User: The target is the ribosomal silencing factor RsfS from Verrucomicrobiota: MEPEELAKSCAQFASDKKAEGIVVLDMREISTFTDFFVICSGTSEPHLKAIAGEIESRLRVDHGVRPAAVDGFPASQWIVLDYMQVIVHVFHQERRDFYSLEDLWSDAPRLPLAL
The starting antibody Fv, numbered sequentially along each chain, is: VH: EVQLVESGGGLVQPGGSLRLSCAASGFTIDRQPLHWVRQAPGKGLEWVAGILSKLGQKYYADSVKGRFTISADTSKNTAYLQMNSLRAEDTAVYYCARGSALPPEFIAYWGQGTLVTVSS VL: DIQMTQSPSSLSASVGDRVTITCRASQDSYGNFAWYQQKPGKAPKLLISWVSKLESGVPSRFSGSGSGTDFTLTISSLQPEDFATYYCQQEDLYVFTFGQGTKVEIK

Predicted complex (target, then binder):
């Protein structure tokens, strides 16, 4: 699965579970460790789990794609799905605001999304 | 290859000042949190300070607030710890340490340490 | 304000023994919790991140577990190279707290 398609699919699946503030950062010109970040928020621990679970399940069922690692599960306010070329960040909003990944990587272009 | 090299340690009298340097290579320090962690002889690890240069954020342990200042010069890829009003209990090996590219911060990269001795 | 209390402060064990070190935090870490190994004269080495994720190159005899405020490092079959001091660590919003350390000695 191509990394851009994978990133957009993650964004769509997060949207299907009502994730908020979904952005995709194009990291290809500024990073050596990944091609895309997908960043989104949930409102509670069960909501974060639902978002992360939807992404993981849909990619497995629809495309046979599995993450290399899942971090922060199950009791975290920040879940990371590591698909190597795409890294998905599912945050509780307070953690998202404080860690400020979007500001840290503000020179990364954002992919347009049709959600 | 990621490397962190501390320098500037030495013997200093109580009330004196010393500036430690941490030269970084293999990455740029503007996006990576850098930390100072110290270890007094025969004692455990104590986090001292951290800096995230891109966002202008600096953090200090209560034990050093008002006396120590962390800073960075991104053009030289170097972080600094300015230590003022030094006390005997500041005697320690000071490690420069790099946090993760992906928070939360887990310190995977450590320098060799530089010894600071505060004694008359 | 977070405080980390490790137990025991030291222990002696034989090669092949199962070793358990515990760490209690004064506040929930929300998974921002790690274990470090330090050998004499060396800088610390990250062993385990995210409570239970083994770092690359760390032997499978090491494991981490726990949740909330209570965490455990286990060495399933102690080896001679595991003689070291072990530290737990919590991170909250870029502020770090280490436990006091546990020295593991081989009988």
């Amino acid at each position: 699965m191509e990394p851009e398609e994978l990133a957009k699919s993650c964004a769509q699946f997060a949207s299907d579970k009502k994730a908020e503030g979904i952005v995709v950062l194009d990291m290809r010109e500024i990073s050596t460790f990944t091609d895309f970040f997908v960043i989104c928020s949930g409102t509670s621990e069960p909501h974060l789990k639902a978002i992360a679970g939807e992404i993981e399940s849909r990619l497995r069922v629809d495309h046979g794609v599995r993450p290399a690692a899942v971090d922060g599960f199950p009791a975290s306010q920040w879940i990371v799905l590591d698909y190597m070329q795409v890294i998905v960040h599912v945050f509780h909003q307070e953690r998202r605001d404080f860690y400020s990944l979007e500001d840290l990587w503000s020179d990364a272009p954002r992919l347009p999304l049709a959600l | 290859e990621v490397q962190l090299v501390e320098s500037g340690g030495g013997l200093v009298q109580p009330g004196g000042s010393l500036r430690l340097s941490c030269a970084a290579s293999g990455f740029t320090i503007d996006r990576q949190p850098l930390h100072w962690v110290r270890q007094a002889p025969g004692k455990g690890l104590e986090w001292v300070a951290g800096i995230l240069s891109k966002l202008g954020q600096k953090y200090y342990a209560d034990s050093v607030k008002g006396r120590f200042t962390i800073s960075a010069d991104t053009s030289k890829n170097t972080a600094y710890l300015q230590m003022n009003s030094l006390r005997a209990e500041d005697t320690a090996v000071y490690y420069c340490a790099r946090g993760s590219a992906l928070p939360p911060e887990f310190i995977a990269y450590w320098g060799q340490g530089t010894l600071v001795t505060v004694s008359s | 304000d977070i405080q980390m209390t490790q137990s025991p402060s030291s222990l002696s064990a034989s090669v092949g023994d199962r070793v358990t070190i515990t760490c209690r935090a004064s506040q929930d870490s929300y998974g921002n919790f790690a274990w470090y190994q330090q050998k004499p004269g060396k800088a610390p080495k990250l062993l385990i991140s995210w409570v239970s994720k083994l770092e690359s190159g760390v032997p499978s005899r090491f494991s981490g577990s726990g949740s909330g405020t209570d965490f455990t490092l286990t060495i399933s079959s102690l080896q001679p190279e595991d003689f070291a001091t072990y530290y737990c660590q919590q991170e909250d919003l870029y502020v770090f707290t280490f436990g006091q350390g546990t020295k593991v000695e081989i009988k």
How does it sit?

Model: All structures and binding effects here are computed predictions, with no experimental measurements behind them. VH R31, L52, K54 and L55 surround the target's helical L104, while CDR-H3 reaches a largely hydrophobic surface including W78. VL's CDR-L3 lies against the target's R95, F98 and Y99, VL Y30 meets its S76–Q77 loop, and VL K53 pairs with its D71.

User: Is the first step, VL D92G/L93V, bad news for binding?

Model: It is predicted to be neither good nor bad. Glycine gives up the salt bridge to the target's R95, and valine rests on F98 and Y99 without leucine's backbone hydrogen bond. VL N32 gains a hydrogen bond to R95, which may compensate. The starting design stays.

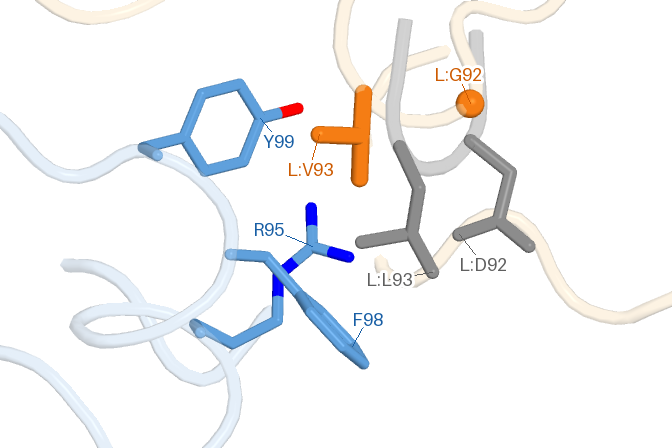
VL D92G/L93V beside the target's R95, F98 and Y99, with old side chains gray, new ones orange and target residues blue. In every panel, a dashed line is a polar contact in that particular model; a bond that most other predictions lack is treated as absent in the text.

User: How does VH R31D with VL Y30P affect recognition?

Model: Predicted recognition suffers badly, and the complex cannot be placed reliably. VH R31 lies against the target's L104 and W105 and pairs with D107, which aspartate would probably repel. Proline removes the tyrosine touching the target's Q77 and constrains CDR-L1. Either could be responsible.

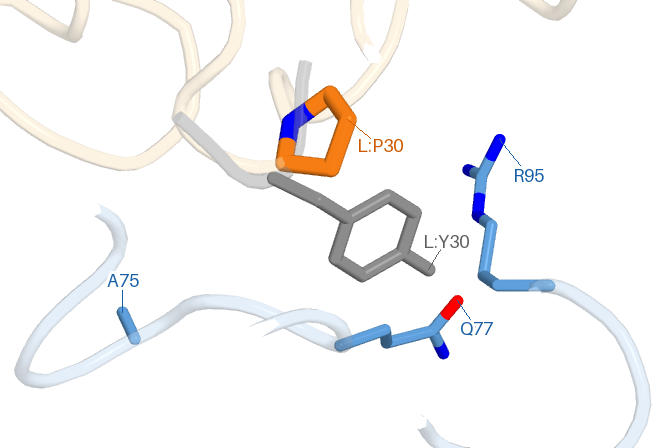
VL Y30P, laid onto the earlier pose, near the target's A75, Q77 and R95.

User: Would VH P103W with VL Y30D mature affinity?

Model: No, predicted affinity erodes, and the binding mode becomes uncertain. VH P103 nestles among the target's W78, Y99 and L101, where tryptophan may be too bulky, and aspartate takes away the ring against Q77.

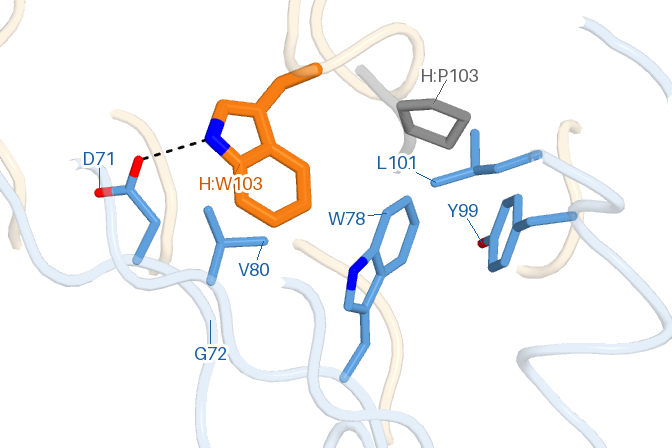
VH P103W among the target's D71, G72, W78, V80, Y99 and L101.

User: Is VH L102D/P103A bad news?

Model: Yes, very bad for predicted binding, with no dependable pose. VH L102 contacts the target's F33, F37 and I87, probably poor company for an acid, while alanine offers W78 less surface than proline does.

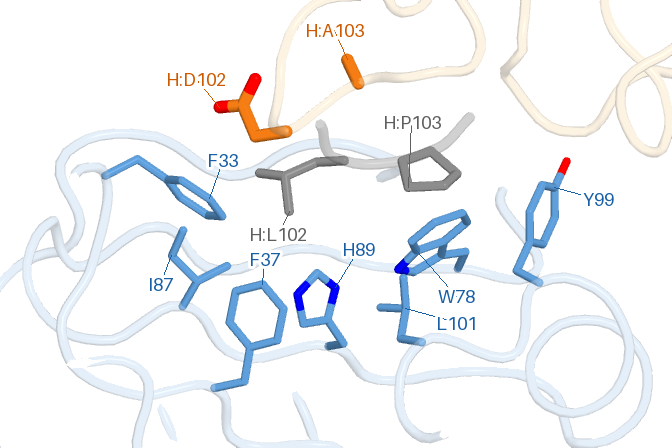
VH L102D/P103A, laid onto the earlier pose, near the target's F33, F37, W78, I87, H89, Y99 and L101.

User: What happens to recognition with VH L55D and VL Y30T?

Model: It is expected to suffer, and again the placement is unreliable. VH L55 covers the target's D103 and L104, so aspartate would put an acid beside an acid and lose hydrophobic contact. Threonine also removes the ring beside Q77.

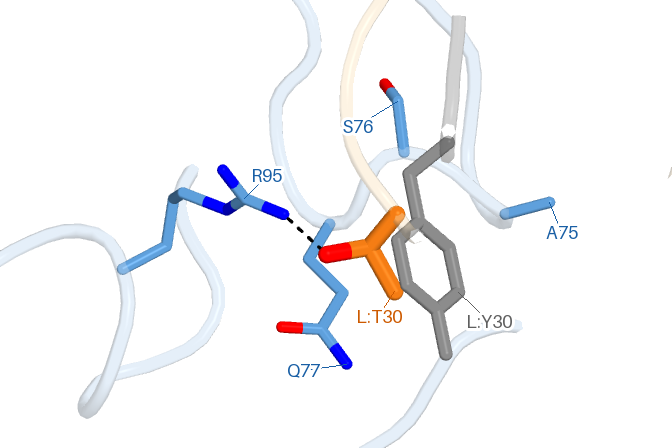
VL Y30T near the target's A75, S76, Q77 and R95.

User: Is VH A101P with VL L93I affinity-maturing?

Model: No, computed affinity stays flat. Proline only grazes the target's F33, where alanine has no lasting contact. Isoleucine keeps leucine's contact with F98 and its backbone hydrogen bond to Y99, so little changes.

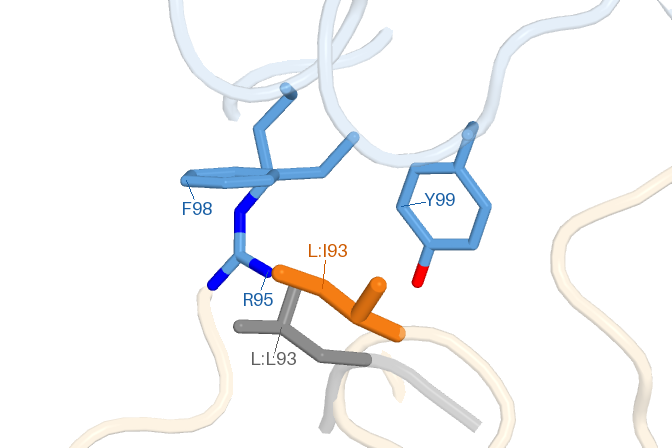
VL L93I beside the target's R95, F98 and Y99.

User: Does VH L102K with VL L93Y hurt binding?

Model: It neither hurts nor helps in the prediction. Lysine leaves the target's F37 but still lies along F33 and I87, and its tip forms a salt bridge with D82. Tyrosine preserves leucine's contacts. VH P103 and VL Y94 loosen their hold on the target's Y99, perhaps cancelling any gain. The starting design still stands.

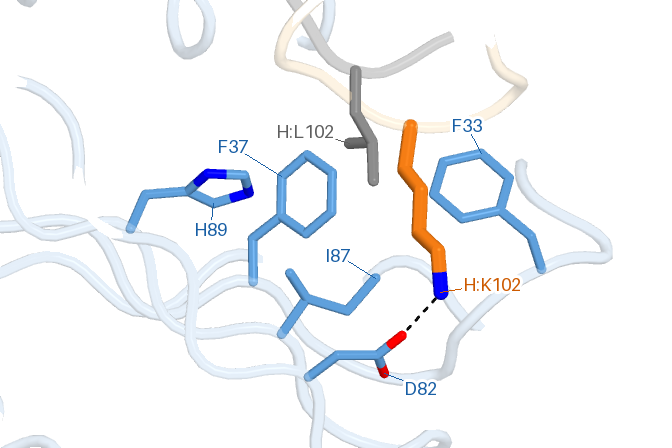
VH L102K among the target's F33, F37, D82, I87 and H89.

User: How is recognition affected by VH E105P with VL N32F?

Model: Predicted recognition improves greatly. VL N32 only brushes the target's R95 and Y99, whereas phenylalanine presses against W78 and R95, a natural setting for an aromatic ring. VH P105 lightly touches Y99 and replaces an unpaired charge, possibly also steadying CDR-H3. VL Y94 loses its hydrogen bond to the target's backbone. The mutations share the credit, and this becomes the best design so far.

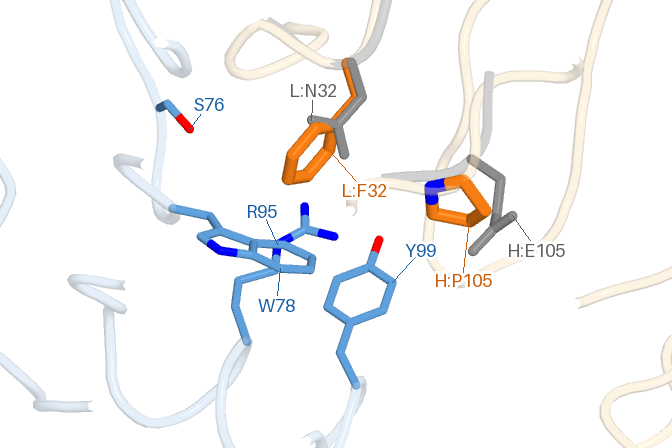
VL N32F and VH E105P near the target's S76, W78, R95 and Y99.

User: On that design, would VH L55Y with VL Y30L mature affinity?

Model: No, predicted affinity erodes sharply. Tyrosine keeps leucine's contacts with the target's D103 and L104 and adds hydrogen bonds to their backbone. However, VL L30 only skims Q77, and VH Y59 comes away from the target's F98. Added hydrogen bonds do not guarantee a better design.

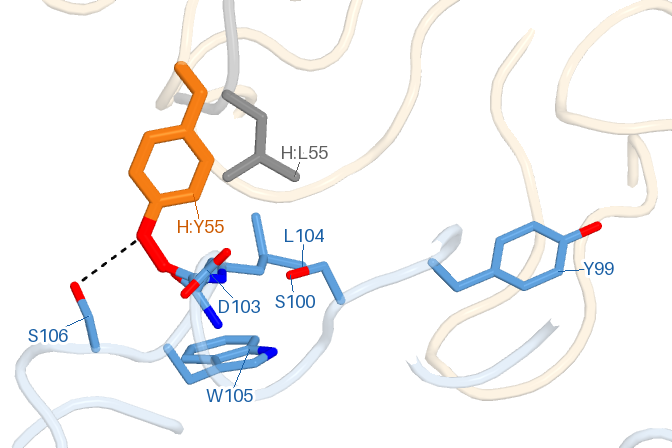
VH L55Y beside the target's Y99, S100, D103, L104, W105 and S106.

User: Is VH K54H/P104Y bad news?

Model: Neither good nor bad, as modelled. Histidine stays against the target's L104 and adds a hydrogen bond to its backbone. Tyrosine keeps proline's contact with W78, reaches V80 and hydrogen-bonds to D71. The richer contacts bring no clear benefit, so neither mutation is kept.

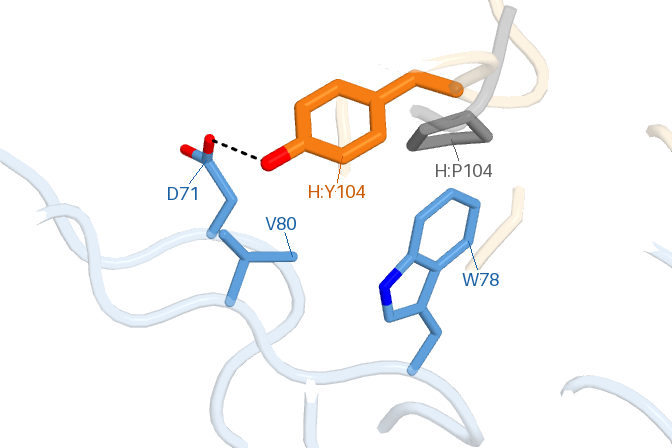
VH P104Y beside the target's D71, W78 and V80.

User: And recognition with VH L55Y and VL Y30W?

Model: It is predicted to suffer heavily. VH Y55 again bonds to the backbone of the target's D103 and L104, and tryptophan retains contact with Q77, so the contacts don't explain the drop. Suspicion falls on L55Y, common to both steps, though VL position 30 changes each time too.

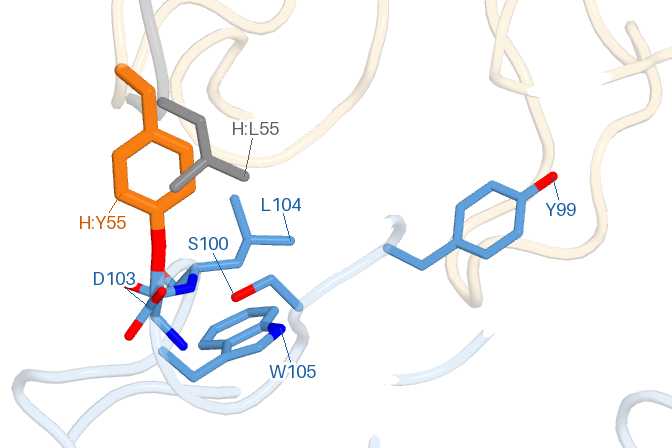
VH L55Y near the target's Y99, S100, D103, L104 and W105.

User: Would VH P103V with VL G31A mature affinity?

Model: No, expected affinity is level. Valine trades proline's contact with the target's W78 and L101 for glancing ones, while VH P105 settles against W78, perhaps making up the difference. Alanine, like glycine, only brushes the target's loop around A75.

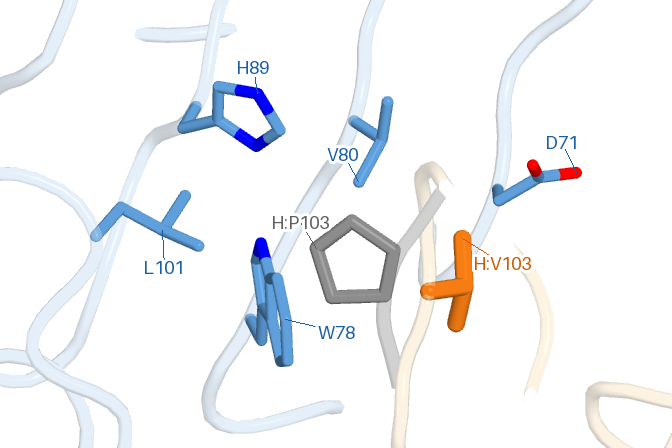
VH P103V among the target's D71, W78, V80, H89 and L101.

User: Is VH L55S with VL L93P bad for binding?

Model: Yes, predicted binding weakens. Serine lets go of the target's D103 and L104, and VH L52, Y59 and P103 lose contacts as well. Proline still meets the target's F98 and also reaches R95, so the loosened VH side seems the likelier cause.

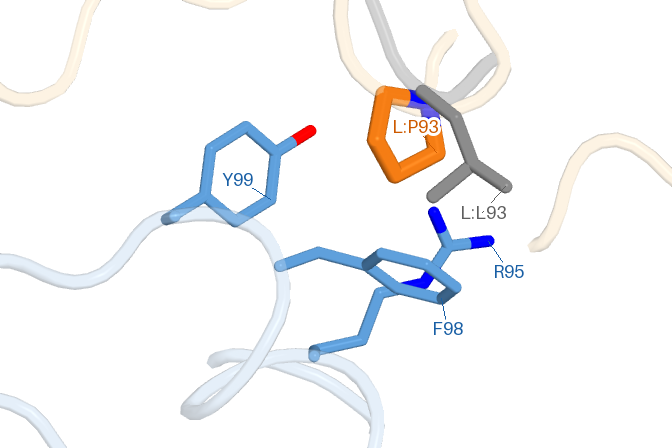
VL L93P beside the target's R95, F98 and Y99.

User: What does VL F32L/V51M do to recognition?

Model: Predicted recognition looks essentially the same. Leucine loses the ring's firm contact with the target's W78 and R95, and position 51 stays off the target. New contacts from VH A101, VH P103 and VL W50 may compensate. This cautions against crediting N32F alone for the earlier gain. The best design so far keeps VL F32.

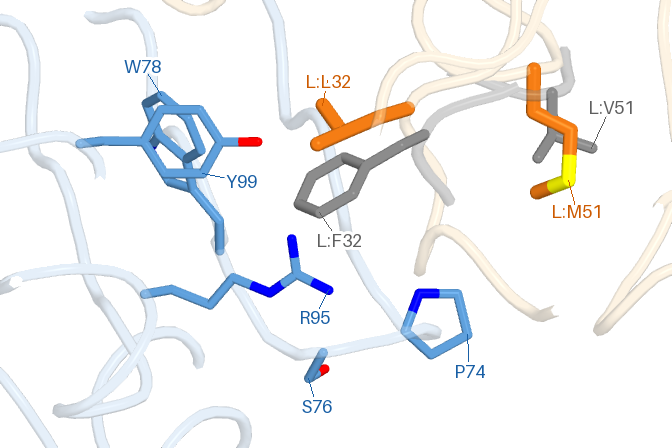
VL F32L/V51M near the target's P74, S76, W78, R95 and Y99.

User: Would VL Y30H/L93F count as affinity-maturing?

Model: Yes, predicted affinity matures. Histidine keeps tyrosine's contact with the target's Q77, bonds to it backbone to backbone, and adds a hydrogen bond to E45, which suits a compact polar ring. Phenylalanine extends leucine's contact with F98 across E94 and R95, and VL E91 gains a salt bridge to R95. Both mutations carry forward in the best design so far.

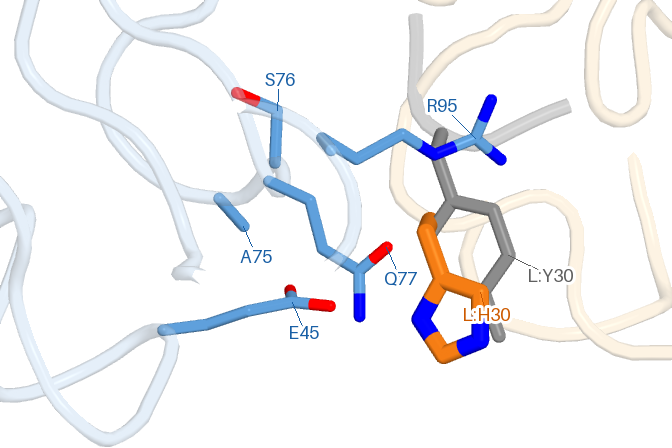
VL Y30H near the target's E45, A75, S76, Q77 and R95.

User: Is VH L102S/P104S bad news?

Model: No, it's good news for predicted binding. The serines give up leucine's contacts with the target's F37 and I87 and proline's with W78 and Y99. Yet VH P103 now lies against the target's Y99 and L101, and VH P105 against W78. Smaller neighbours may let these prolines seat better. This becomes the best design so far.

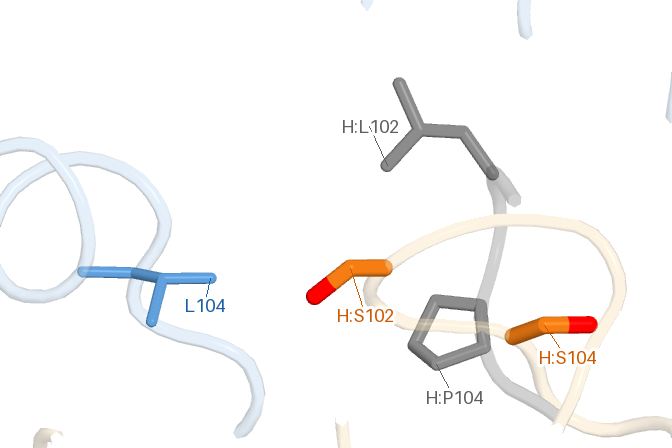
VH L102S/P104S near the target's L104, with the old binder laid onto the new pose.

User: How does recognition fare with VH R31H and VL Y94G?

Model: It is essentially unchanged in the prediction. Histidine keeps arginine's contacts with the target's L104 and W105, including the hydrogen bond, but loses the D107 salt bridge. Glycine gives up most of tyrosine's contact with F98 and Y99. Both losses appear tolerable, but neither mutation is kept.

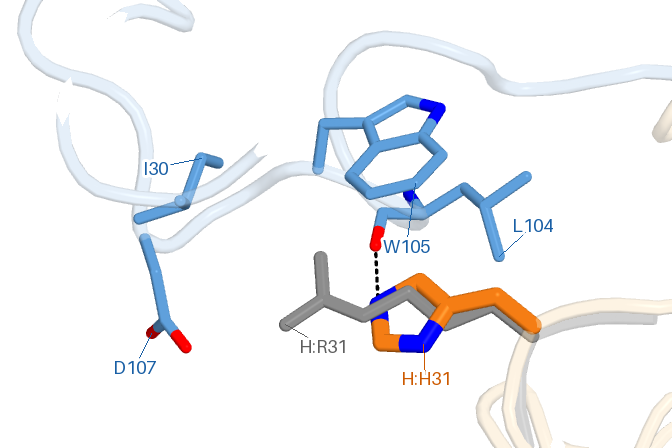
VH R31H beside the target's I30, L104, W105 and D107.

User: Which design is best overall, and what does this target want?

Model: It carries VH L102S/P104S/E105P and VL Y30H/N32F/L93F, and is predicted to bind far better than the start, with a confidently modelled interface: VH: EVQLVESGGGLVQPGGSLRLSCAASGFTIDRQPLHWVRQAPGKGLEWVAGILSKLGQKYYADSVKGRFTISADTSKNTAYLQMNSLRAEDTAVYYCARGSASPSPFIAYWGQGTLVTVSS VL: DIQMTQSPSSLSASVGDRVTITCRASQDSHGFFAWYQQKPGKAPKLLISWVSKLESGVPSRFSGSGSGTDFTLTISSLQPEDFATYYCQQEDFYVFTFGQGTKVEIK

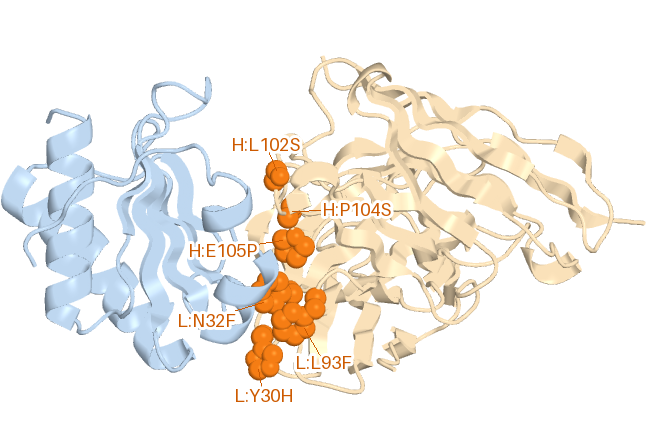
The whole final complex, with the target pale blue, the binder pale orange and side chains that differ from the start as orange spheres.

The predictions favor nonpolar rings against the target's W78, F98 and Y99: prolines at VH 103 and 105, with small serines beside them, and phenylalanines at VL 32 and 93, though aliphatic residues are tolerated at both VL sites. They favor histidine at VL 30, between the target's E45 and Q77, and retain VL E91 and D92 opposite R95 and VL W50 and K53 by D71. Around the target's L104, they favor leucine at VH 55 and arginine or histidine at VH 31.

They disfavor acids at VH 31, 55 and 102, tryptophan or alanine at VH 103, and every tested replacement of VH L55 or, apart from histidine, VL Y30. Since mutations come in pairs, these preferences remain inferences about individual positions.